# Substitutions in an antibody Fv against a DUF7196 domain-containing protein

Target, the DUF7196 domain-containing protein or one domain of it: MGCGCGGGAGSNRSDTIGYYVVLPNDGGTLPVGVNPADPEAGEPPYAFYQEAHNQVVLNGGGTVRRLRKQPATA

Starting Fv: VH: EVQLVQSGAEVKKPGESLKISCKGSGYTSTSDVIGWVRQMPGKGLEWMGYIMPYYENPRYSEKFKVQVTISADKSISTAYLQWSSLKASDTAMYYCARPGSDGSSNTYIDVWGQGTLVTVSS VL: DIVMTQTPLSLSVTPGQPASISCRSSQSLLTPDGINLLHWYLQKPGQSPQLLIYEASNRASGVPDRFSGSGSGTDFTLKISRVEAEDVGVYYCMQSLQFPFTFGQGTKVEIK

The two are predicted to dock like this:
């Protein structure tokens, strides 16, 4: 696995709004108030993947997620 | 691919206000990102900040956070860089720039405006 | 902020000869996913910067194959195998690991 395809790099940019962190133990998101189910109504994410990743490092945990324009159908 | 067109060169005096613009297409999307980069005369490039126009929520580098205001009006596909009181040290070329669409995430910038030269002299 | 240091700051090159520019960062630019967030731009005289190389080694669309990038972590190199007159300008490396993104000082390339 030397492709460099992890962490959202190389994702289709036309569907991606940005990136956010899901904190463990029901801790919410960083930035606070990101709404994956309704991105237009929520707070803006980080524009750049590495901004979100840096928050994972700083907080010692969490998962970077891609905020998409069209949430997946449940 | 979006082309970025900036407002024309400005000659100002210290203490005057200024708002320069960067017009593109498609600023109505939640995924649009516009950044601003300064180049002082004979110097290199410095990242100032960016905005996601849909959200109107700018982010600044610490150096520029109190010196300029970054804003956008998505209804006319335009981002702005604004000074309330110019200083001679603000003399520089200012570029707007954004990520392109060539198959990668928002990890680098590949679309640049033509630049706006701002000259501030007494 | 991550400090980017370029060497040399200027080059004077005979046409057809190779050129090499070094870029060093104050911390590793390699992500856990194996991606180096280091990019190269050329600013030709009187023009906006243009992307040459992204993620250390990938040529941007339309960039001639005489340009190549290499390196990992903190040490990166841009090479031009045969410098042509149209290659004149200032070359910048830029990191996109941390906001604010930061550039090297620039390397001015001239034809002698």
């Amino acid at each position: 696995m030397g492709c460099g395809c992890g962490g959202g790099a190389g994702s289709n940019r036309s569907d991606t709004i940005g990136y956010y962190v899901v904190l463990p133990n029901d801790g919410g998101t960083l930035p606070v108030g990101v709404n994956p189910a309704d991105p237009e109504a929520g707070e803006p994410p980080y524009a750049f993947y590495q901004e979100a990743h840096n928050q994972v490092v700083l907080n010692g945990g969490g998962t970077v997620r891609r905020l998409r324009k069209q949430p997946a159908t449940a | 691919e979006v082309q970025l067109v900036q407002s024309g060169a400005e000659v100002k005096k210290p203490g005057e206000s200024l708002k320069i613009s960067c017009k593109g297409s498609g600023y109505t999307s939640t995924s649009d990102v516009i950044g601003w980069v300064r180049q002082m005369p004979g110097k290199g490039l410095e990242w100032m900040g960016y905005i996601m126009p849909y959200y109107e929520n700018p982010r600044y580098s610490e150096k520029f956070k109190v010196q300029v205001t970054i804003s956008a009006d998505k209804s006319i596909s335009t981002a702005y860089l604004q000074w309330s009181s110019l200083k001679a040290s603000d003399t520089a070329m200012y570029y707007c720039a954004r990520p392109g669409s060539d198959g990668s995430s928002n990890t680098y910038i590949d679309v640049w405006g033509q630049g706006t030269l701002v000259t501030v002299s007494s | 902020d991550i400090v980017m240091t370029q060497t040399p700051l200027s080059l004077s090159v005979t046409p057809g000869q190779p050129a090499s520019i070094s870029c060093r960062s104050s911390q590793s630019l390699l992500t856990p996913d194996g991606i180096n967030l280091l990019h190269w731009y050329l600013q030709k005289p009187g023009q906006s910067p243009q992307l040459l190389i992204y993620e250390a080694s990938n040529r941007a669309s339309g960039v001639p194959d005489r340009f190549s990038g290499s390196g990992s972590g903190t040490d990166f190199t841009l090479k031009i195998s045969r410098v042509e007159a149209e290659d004149v300008g200032v070359y910048y490396c830029m990191q996109s690991l941390q906001f604010p993104f930061t550039f090297g000082q620039g390397t001015k390339v001239e034809i002698k």

The site centered on the target's Pro44–Phe48 loop and the helix after it, flanked by Arg13, Ile17, Tyr19, Pro39, Glu40 and Lys69. CDR-H2 lay along the loop, while the light chain reached helical Gln50 and Glu51.

All structures and outcomes here came from calculation, not from measurements of binding. Numbering is sequential along each chain, and residues not assigned to the heavy or light chain are the target's. Each mutant was compared with the template, the best design up to that point.

## Mutant 1

Heavy-chain p.Arg59Gly removed an arginine that touched Tyr46 and hydrogen-bonded to the Pro45 backbone, while heavy-chain p.Ser104Asp replaced a serine grazing Arg13. Predicted binding was essentially unchanged, and the template stayed. The aspartate formed a salt bridge with Arg66, perhaps offsetting the lost loop contacts.

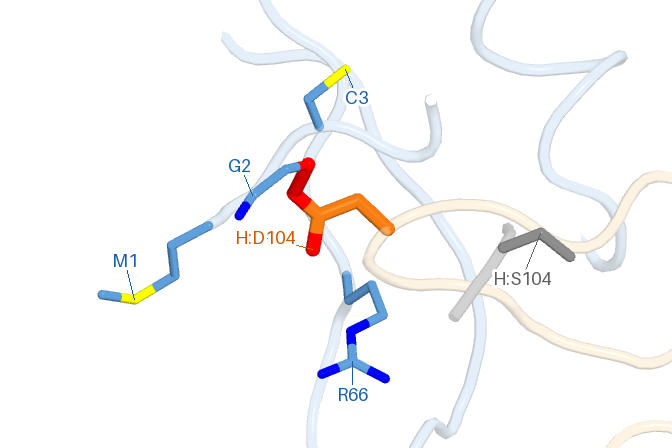
Heavy-chain p.Ser104Asp overlaid near Cys3 and Arg66, with the old side chain gray, the new orange and target residues blue. The close-ups each come from a single predicted structure, whose polar contacts are dashed; the discussion ignores those that don't recur across predictions.

## Mutant 2

Heavy-chain p.Gly100Val and p.Ser101Glu changed a glycine whose backbone bonded to Arg13 and a serine that brushed it. Light-chain p.Leu97Phe replaced a leucine against Gln50. The calculation favored this mutant, which became the template. The glutamate paired with positively charged Arg13 and hydrogen-bonded to Tyr19 and, backbone to backbone, Ser11. It plausibly contributed, since the other new residues made little contact, but no substitution was tested alone.

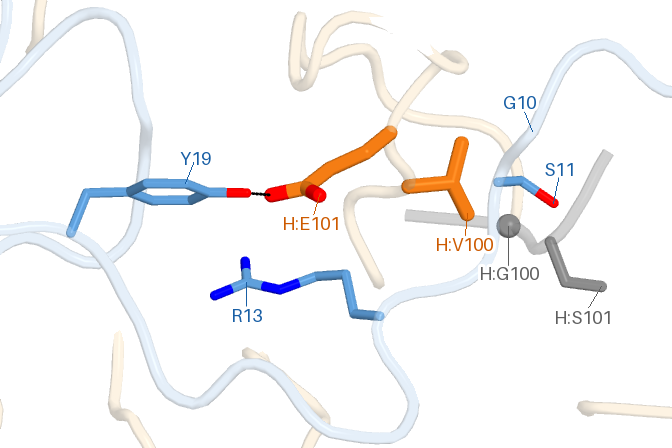
Heavy-chain p.Ser101Glu and p.Gly100Val overlaid near Ser11, Arg13 and Tyr19.

## Mutant 3

Heavy-chain p.Tyr54Lys and p.Tyr55Phe altered two rings covering Ile17 and Pro39. Heavy-chain p.Pro99Leu and light-chain p.Phe99Glu replaced contacts with Phe48 and Glu51, respectively. Predicted binding was greatly reduced, and the set was dropped. No reliable pose emerged, so repulsion between the new glutamate and Glu51 remained only a possibility.

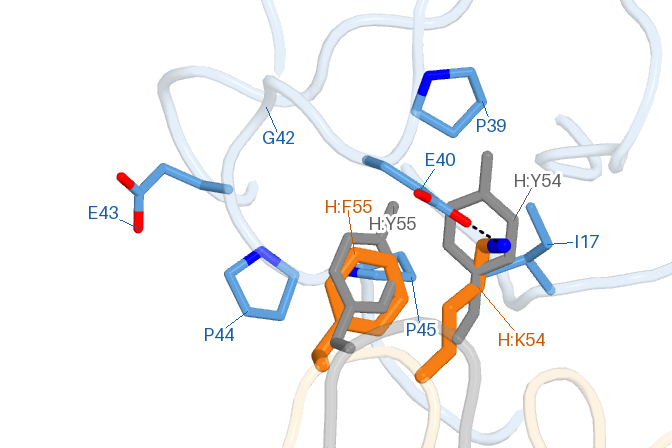
Heavy-chain p.Tyr55Phe and p.Tyr54Lys with Ile17, Pro39, Glu40 and Pro44.

## Mutant 4

Heavy-chain p.Gly103Asp, at a position without a stable contact, joined light-chain p.Gln98Glu, marginally touching Asn54, and light-chain p.Phe101Tyr, against Phe48. The combination was disfavored by the calculation and discarded. These positions kept their contact patterns, but the pose moved and heavy-chain Glu101 lost its Arg13 salt bridge, suggesting an indirect cost.

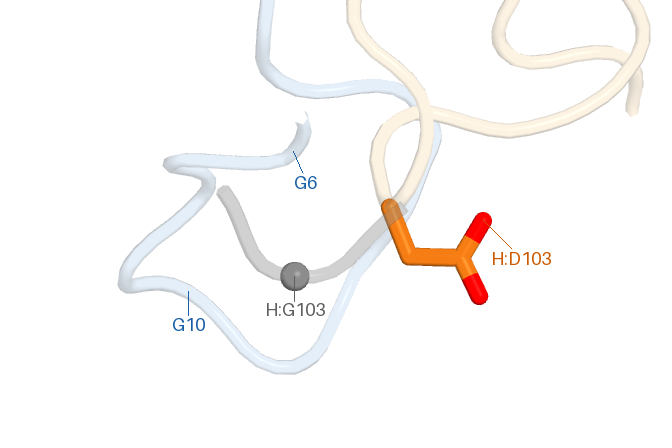
Heavy-chain p.Gly103Asp with Gly6 and Gly10.

## Mutant 5

Heavy-chain p.Tyr50Phe, p.Tyr55Arg and p.Glu101Ile replaced hydrogen-bond partners of Glu51, Pro39 and Tyr19, respectively, and light-chain p.Phe101Leu replaced a ring on Phe48. The calculation strongly disfavored them, leaving the template in place. The complex could not be modelled with confidence, though losing several polar anchors together was a plausible cause.

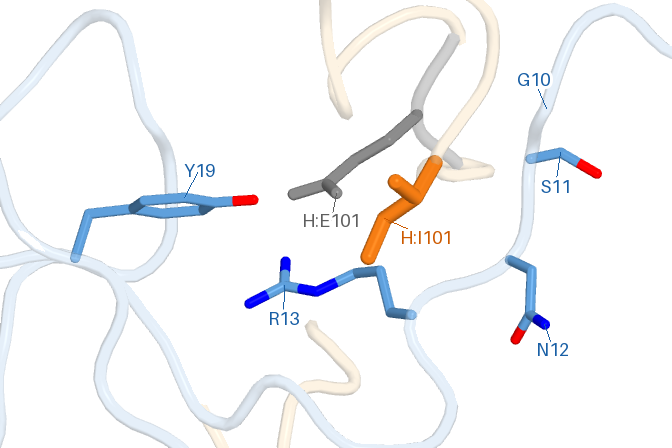
Heavy-chain p.Glu101Ile laid onto the template's pose near Ser11, Arg13 and Tyr19.

## Mutant 6

Heavy-chain p.Tyr55Arg replaced the ring spanning Ile17, Pro39, Pro44 and Pro45, and light-chain p.Phe101Tyr added a hydroxyl to the ring on Phe48. Predicted binding was reduced, so neither was kept. The arginine bonded to the Pro39 and Gly42 backbones but left Ile17 and Pro45, probably a poor trade on a nonpolar patch. As in mutant 4, which shared the light-chain substitution, the Arg13 salt bridge broke.

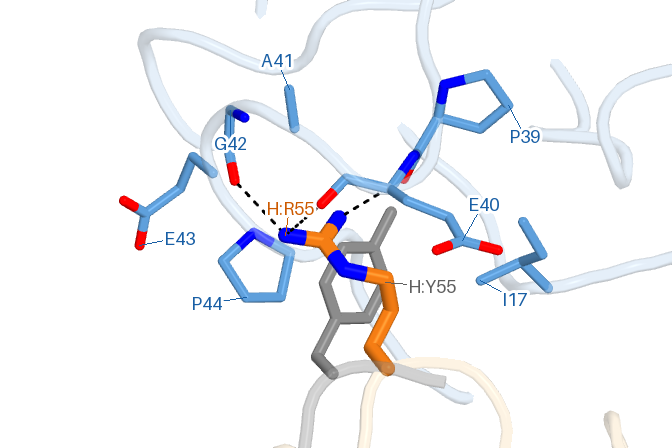
Heavy-chain p.Tyr55Arg with Ile17, Pro39, Gly42 and Pro44.

## Mutant 7

Heavy-chain p.Asn57His changed a residue resting on Pro44, and light-chain p.Phe99Leu one against Glu51. The pair improved predicted binding and entered the template. Histidine kept Pro44, while leucine reached Phe48 as well as Glu51. A ring against proline and a smaller hydrophobe beside the helix may both have fitted the shifted pose.

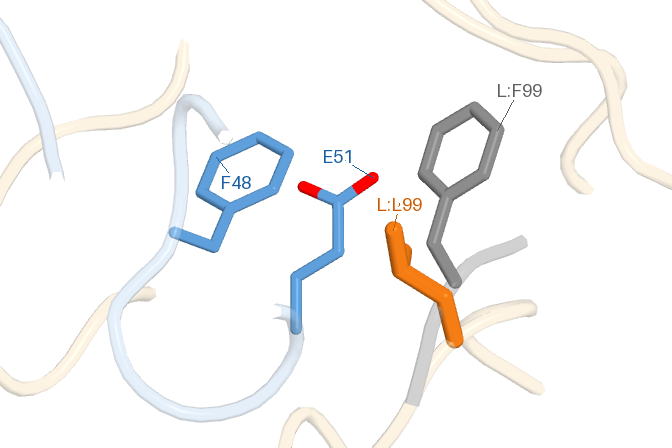
Light-chain p.Phe99Leu with Phe48 and Glu51.

## Mutant 8

Heavy-chain p.Ser31Trp and p.Tyr55Phe removed hydroxyls bonded to Lys69 and the Pro39 backbone, respectively. Heavy-chain p.Gly103Asp and light-chain p.Thr31His changed positions with little or no contact. The calculation showed no clear preference, and the template stood. Tryptophan lay on Ile17 and phenylalanine retained Ile17, Pro44 and Pro45, so packing may have compensated for the missing hydrogen bonds.

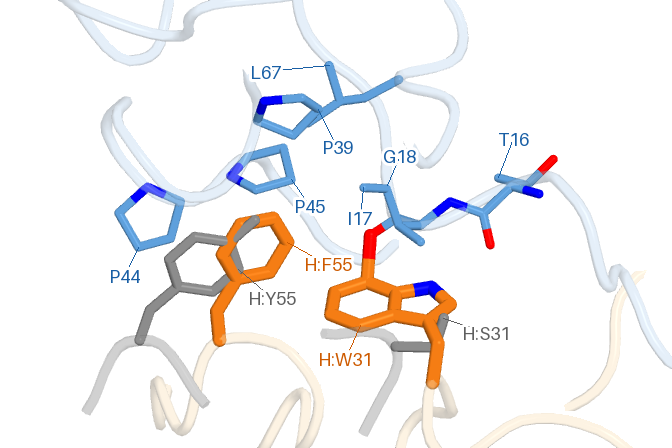
Heavy-chain p.Tyr55Phe and p.Ser31Trp with Ile17, Pro39, Pro44 and Pro45.

## Mutant 9

Heavy-chain p.Tyr55Phe again removed the hydroxyl bonded to Pro39, now with heavy-chain p.Asn106Gly and light-chain p.Pro32Ile and p.Asp33His, all three at positions lacking steady contacts. This set was favored by the calculation and carried forward. Phenylalanine covered Ile17, Pro39, Pro44 and Pro45, isoleucine met His53, and histidine met Tyr49. Broader coverage of the helix by CDR-L1 offered a likely, though unisolated, explanation.

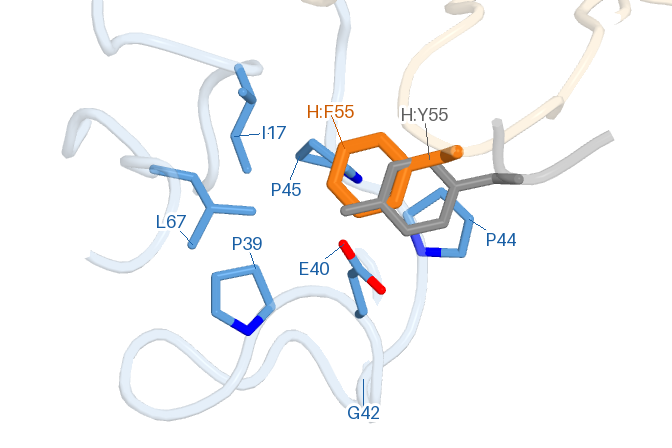
Heavy-chain p.Tyr55Phe with Ile17, Pro39, Pro44 and Pro45.

## Mutant 10

Heavy-chain p.Met52Val shortened a side chain lying on Pro45 and Ala47, and light-chain p.Phe97Gln replaced a ring on Gln50. With predicted binding reduced, both were set aside. Glutamine hydrogen-bonded to Gln50, but valine only grazed Ala47. The new bond apparently did not repay the lost packing.

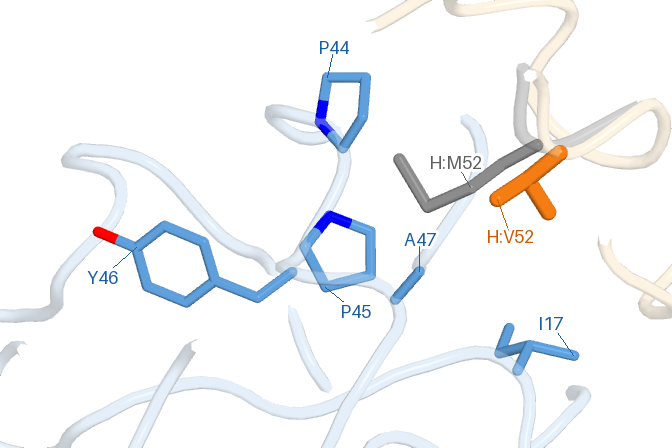
Heavy-chain p.Met52Val with Ile17, Pro45 and Ala47.

## Mutant 11

Heavy-chain p.Tyr54Asp replaced a tyrosine touching Ile17 and Lys69 and bonded to Glu40, while light-chain p.Ile32Thr changed the contact with His53. The calculation disfavored the pair, and the template was retained. Both smaller residues scarcely reached the target, and the aspartate may also have been repelled by Glu40.

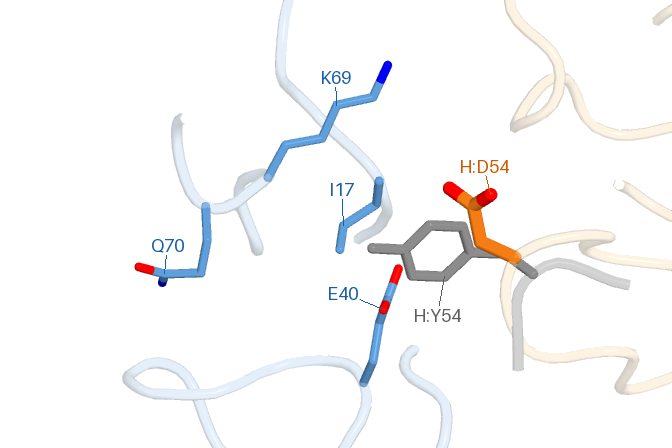
Heavy-chain p.Tyr54Asp with Ile17, Glu40 and Lys69.

## Mutant 12

Heavy-chain p.Ser31Asp replaced a serine touching Ile17 and bonded to the Thr16 backbone, and heavy-chain p.Gly103Asp a glycine skimming Arg13. Predicted binding stayed about level, and neither was adopted. Heavy-chain Asp31 exchanged the serine's contacts for a Lys69 salt bridge, seemingly an even trade.

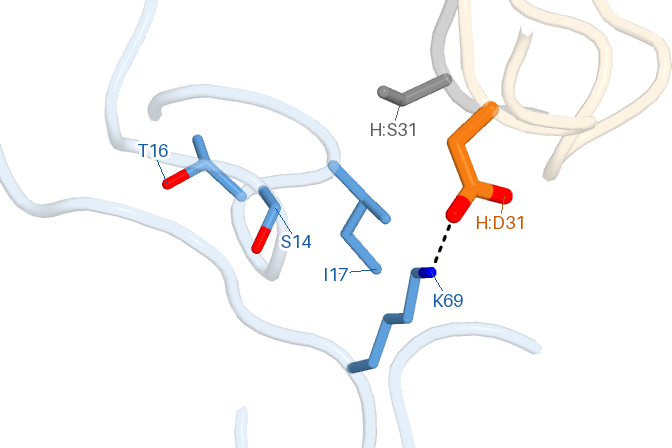
Heavy-chain p.Ser31Asp with Thr16, Ile17 and Lys69.

## Mutant 13

Heavy-chain p.Ser29Lys changed a residue with no lasting contact, and light-chain p.Leu99Val one touching Phe48 and Glu51. The calculation was roughly indifferent, so the template remained. Lysine reached Ser14, and valine kept both of leucine's partners, suggesting that a smaller aliphatic group sufficed.

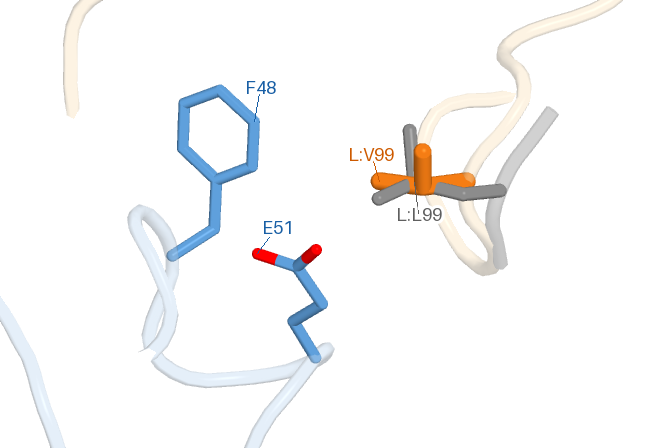
Light-chain p.Leu99Val with Phe48 and Glu51.

## Mutant 14

Heavy-chain p.Tyr50His and p.Tyr54Met replaced tyrosines bonded to Glu51 and Glu40, respectively. They came with heavy-chain p.Gly103Glu, loosely beside Arg13, and light-chain p.Leu37Tyr, against Gln50. The mutant was strongly disfavored by the calculation and abandoned. Histidine held only Phe48, and methionine touched Ile17 and Glu40 without a hydrogen bond. Losing both bonds to the glutamates probably contributed, as may the shifted pose.

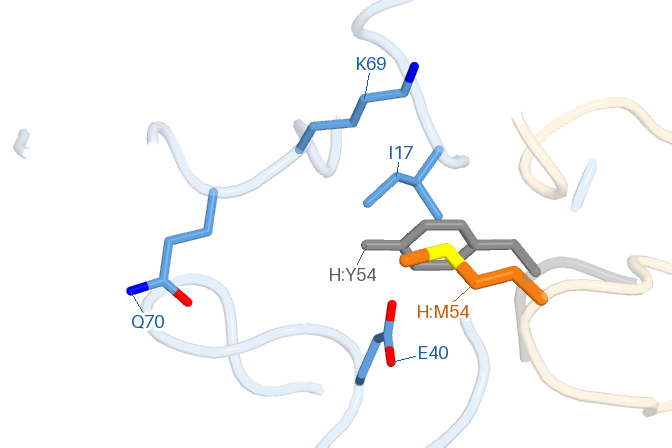
Heavy-chain p.Tyr54Met with Ile17, Glu40 and Lys69.

## Mutant 15

Heavy-chain p.Ser31His and p.Tyr54His changed two residues on Ile17, and heavy-chain p.Glu101His replaced a glutamate bonded to Tyr19 and the Tyr49 backbone. Together they reduced predicted binding, and none was kept. Heavy-chain His54 retained Glu40 but lost Ile17 and Lys69, while heavy-chain His101 bonded to Tyr19 and Ala47 but released Tyr49. The histidines seemed only partial replacements.

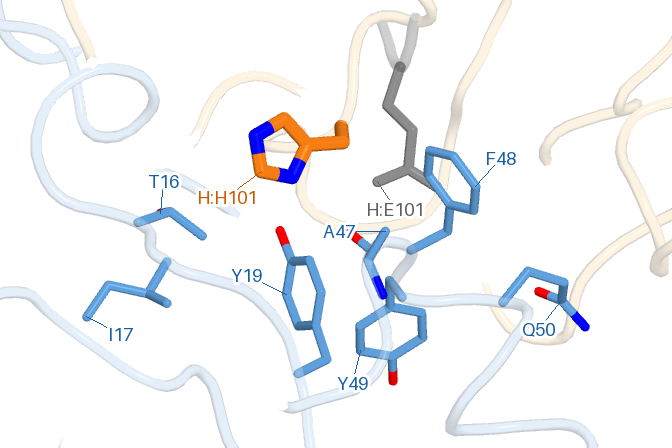
Heavy-chain p.Glu101His with Tyr19, Ala47, Phe48 and Tyr49.

## Mutant 16

Heavy-chain p.Pro58Ala altered a position without stable target contact, and heavy-chain p.Thr107Pro one against Phe48. Predicted binding improved, making this the template. The new proline stayed on Phe48, heavy-chain Tyr50 regained packing against Glu51, and the heavy-chain Gly103 backbone bonded to Tyr19. Contacts at the substituted positions did not explain the gain, which may have reflected altered loop shape or stiffness.

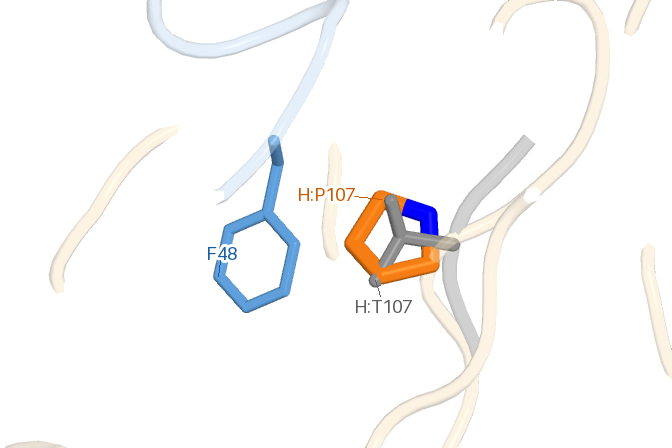
Heavy-chain p.Thr107Pro with Phe48.

## Mutant 17

Heavy-chain p.His57Val and p.Pro107Tyr changed contacts with Pro44 and Phe48, and heavy-chain p.Asp102Val a residue brushing Arg13 and Tyr19. Light-chain p.Leu99Lys replaced the leucine on Glu51. Predicted binding was sharply reduced, and the template held. Lysine formed a salt bridge with Glu51, but the pose moved and heavy-chain Tyr50 lost its bonds to Glu51 and Ala47. Competition for Glu51 or crowding at Phe48 could have been responsible.

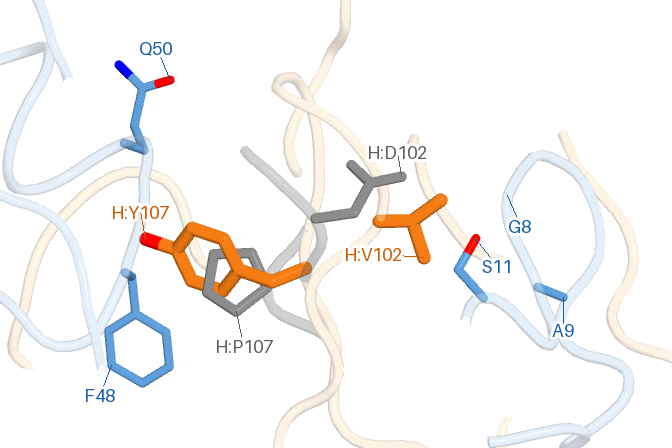
Heavy-chain p.Pro107Tyr and p.Asp102Val overlaid near Ser11, Phe48 and Gln50.

## The resulting design

Mutant 16 was the best overall, combining the substitutions of mutants 2, 7, 9 and 16. The calculation favored it far above the starting Fv and modelled its interface confidently.

Final Fv: VH: EVQLVQSGAEVKKPGESLKISCKGSGYTSTSDVIGWVRQMPGKGLEWMGYIMPYFEHARYSEKFKVQVTISADKSISTAYLQWSSLKASDTAMYYCARPVEDGSSGPYIDVWGQGTLVTVSS VL: DIVMTQTPLSLSVTPGQPASISCRSSQSLLTIHGINLLHWYLQKPGQSPQLLIYEASNRASGVPDRFSGSGSGTDFTLKISRVEAEDVGVYYCMQSFQLPFTFGQGTKVEIK

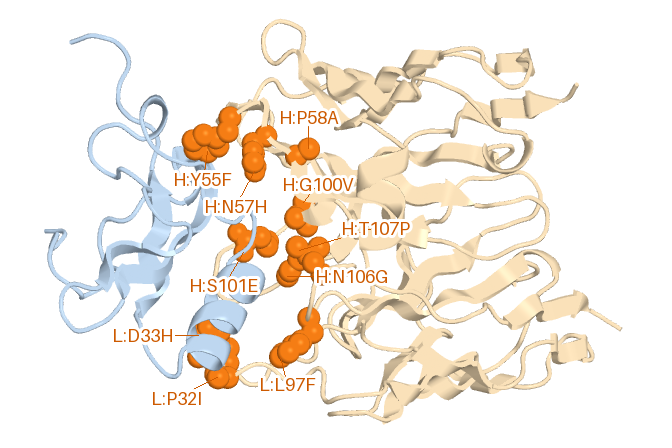
The final complex, with the target pale blue, the binder pale orange and side chains differing from the start as orange spheres.

## What the predictions favored

The predictions favored nonpolar enclosure of Phe48 by heavy-chain Val33, Pro99 and Pro107 and light-chain Phe101. The Ile17 and proline patch suited an aromatic ring at heavy-chain 55, with no need for a hydroxyl, beside heavy-chain Met52 and His57. Along the helix, the preferred design packed light-chain Ile32, His33, Leu37 and Phe97, with a modest aliphatic residue at light-chain 99.

The favored polar anchors were heavy-chain Tyr50 to Glu51 and Ala47, heavy-chain Tyr54 to Glu40, and heavy-chain Glu101 to Tyr19 and Tyr49, its early Arg13 salt bridge having disappeared.

Because substitutions always came in groups, these assignments remained inferences. Still, the predictions argued against replacing those anchors, shortening heavy-chain Met52, or placing charge at heavy-chain 55 or light-chain 99. New salt bridges brought no predicted gain when they came at the expense of established packing and hydrogen bonds.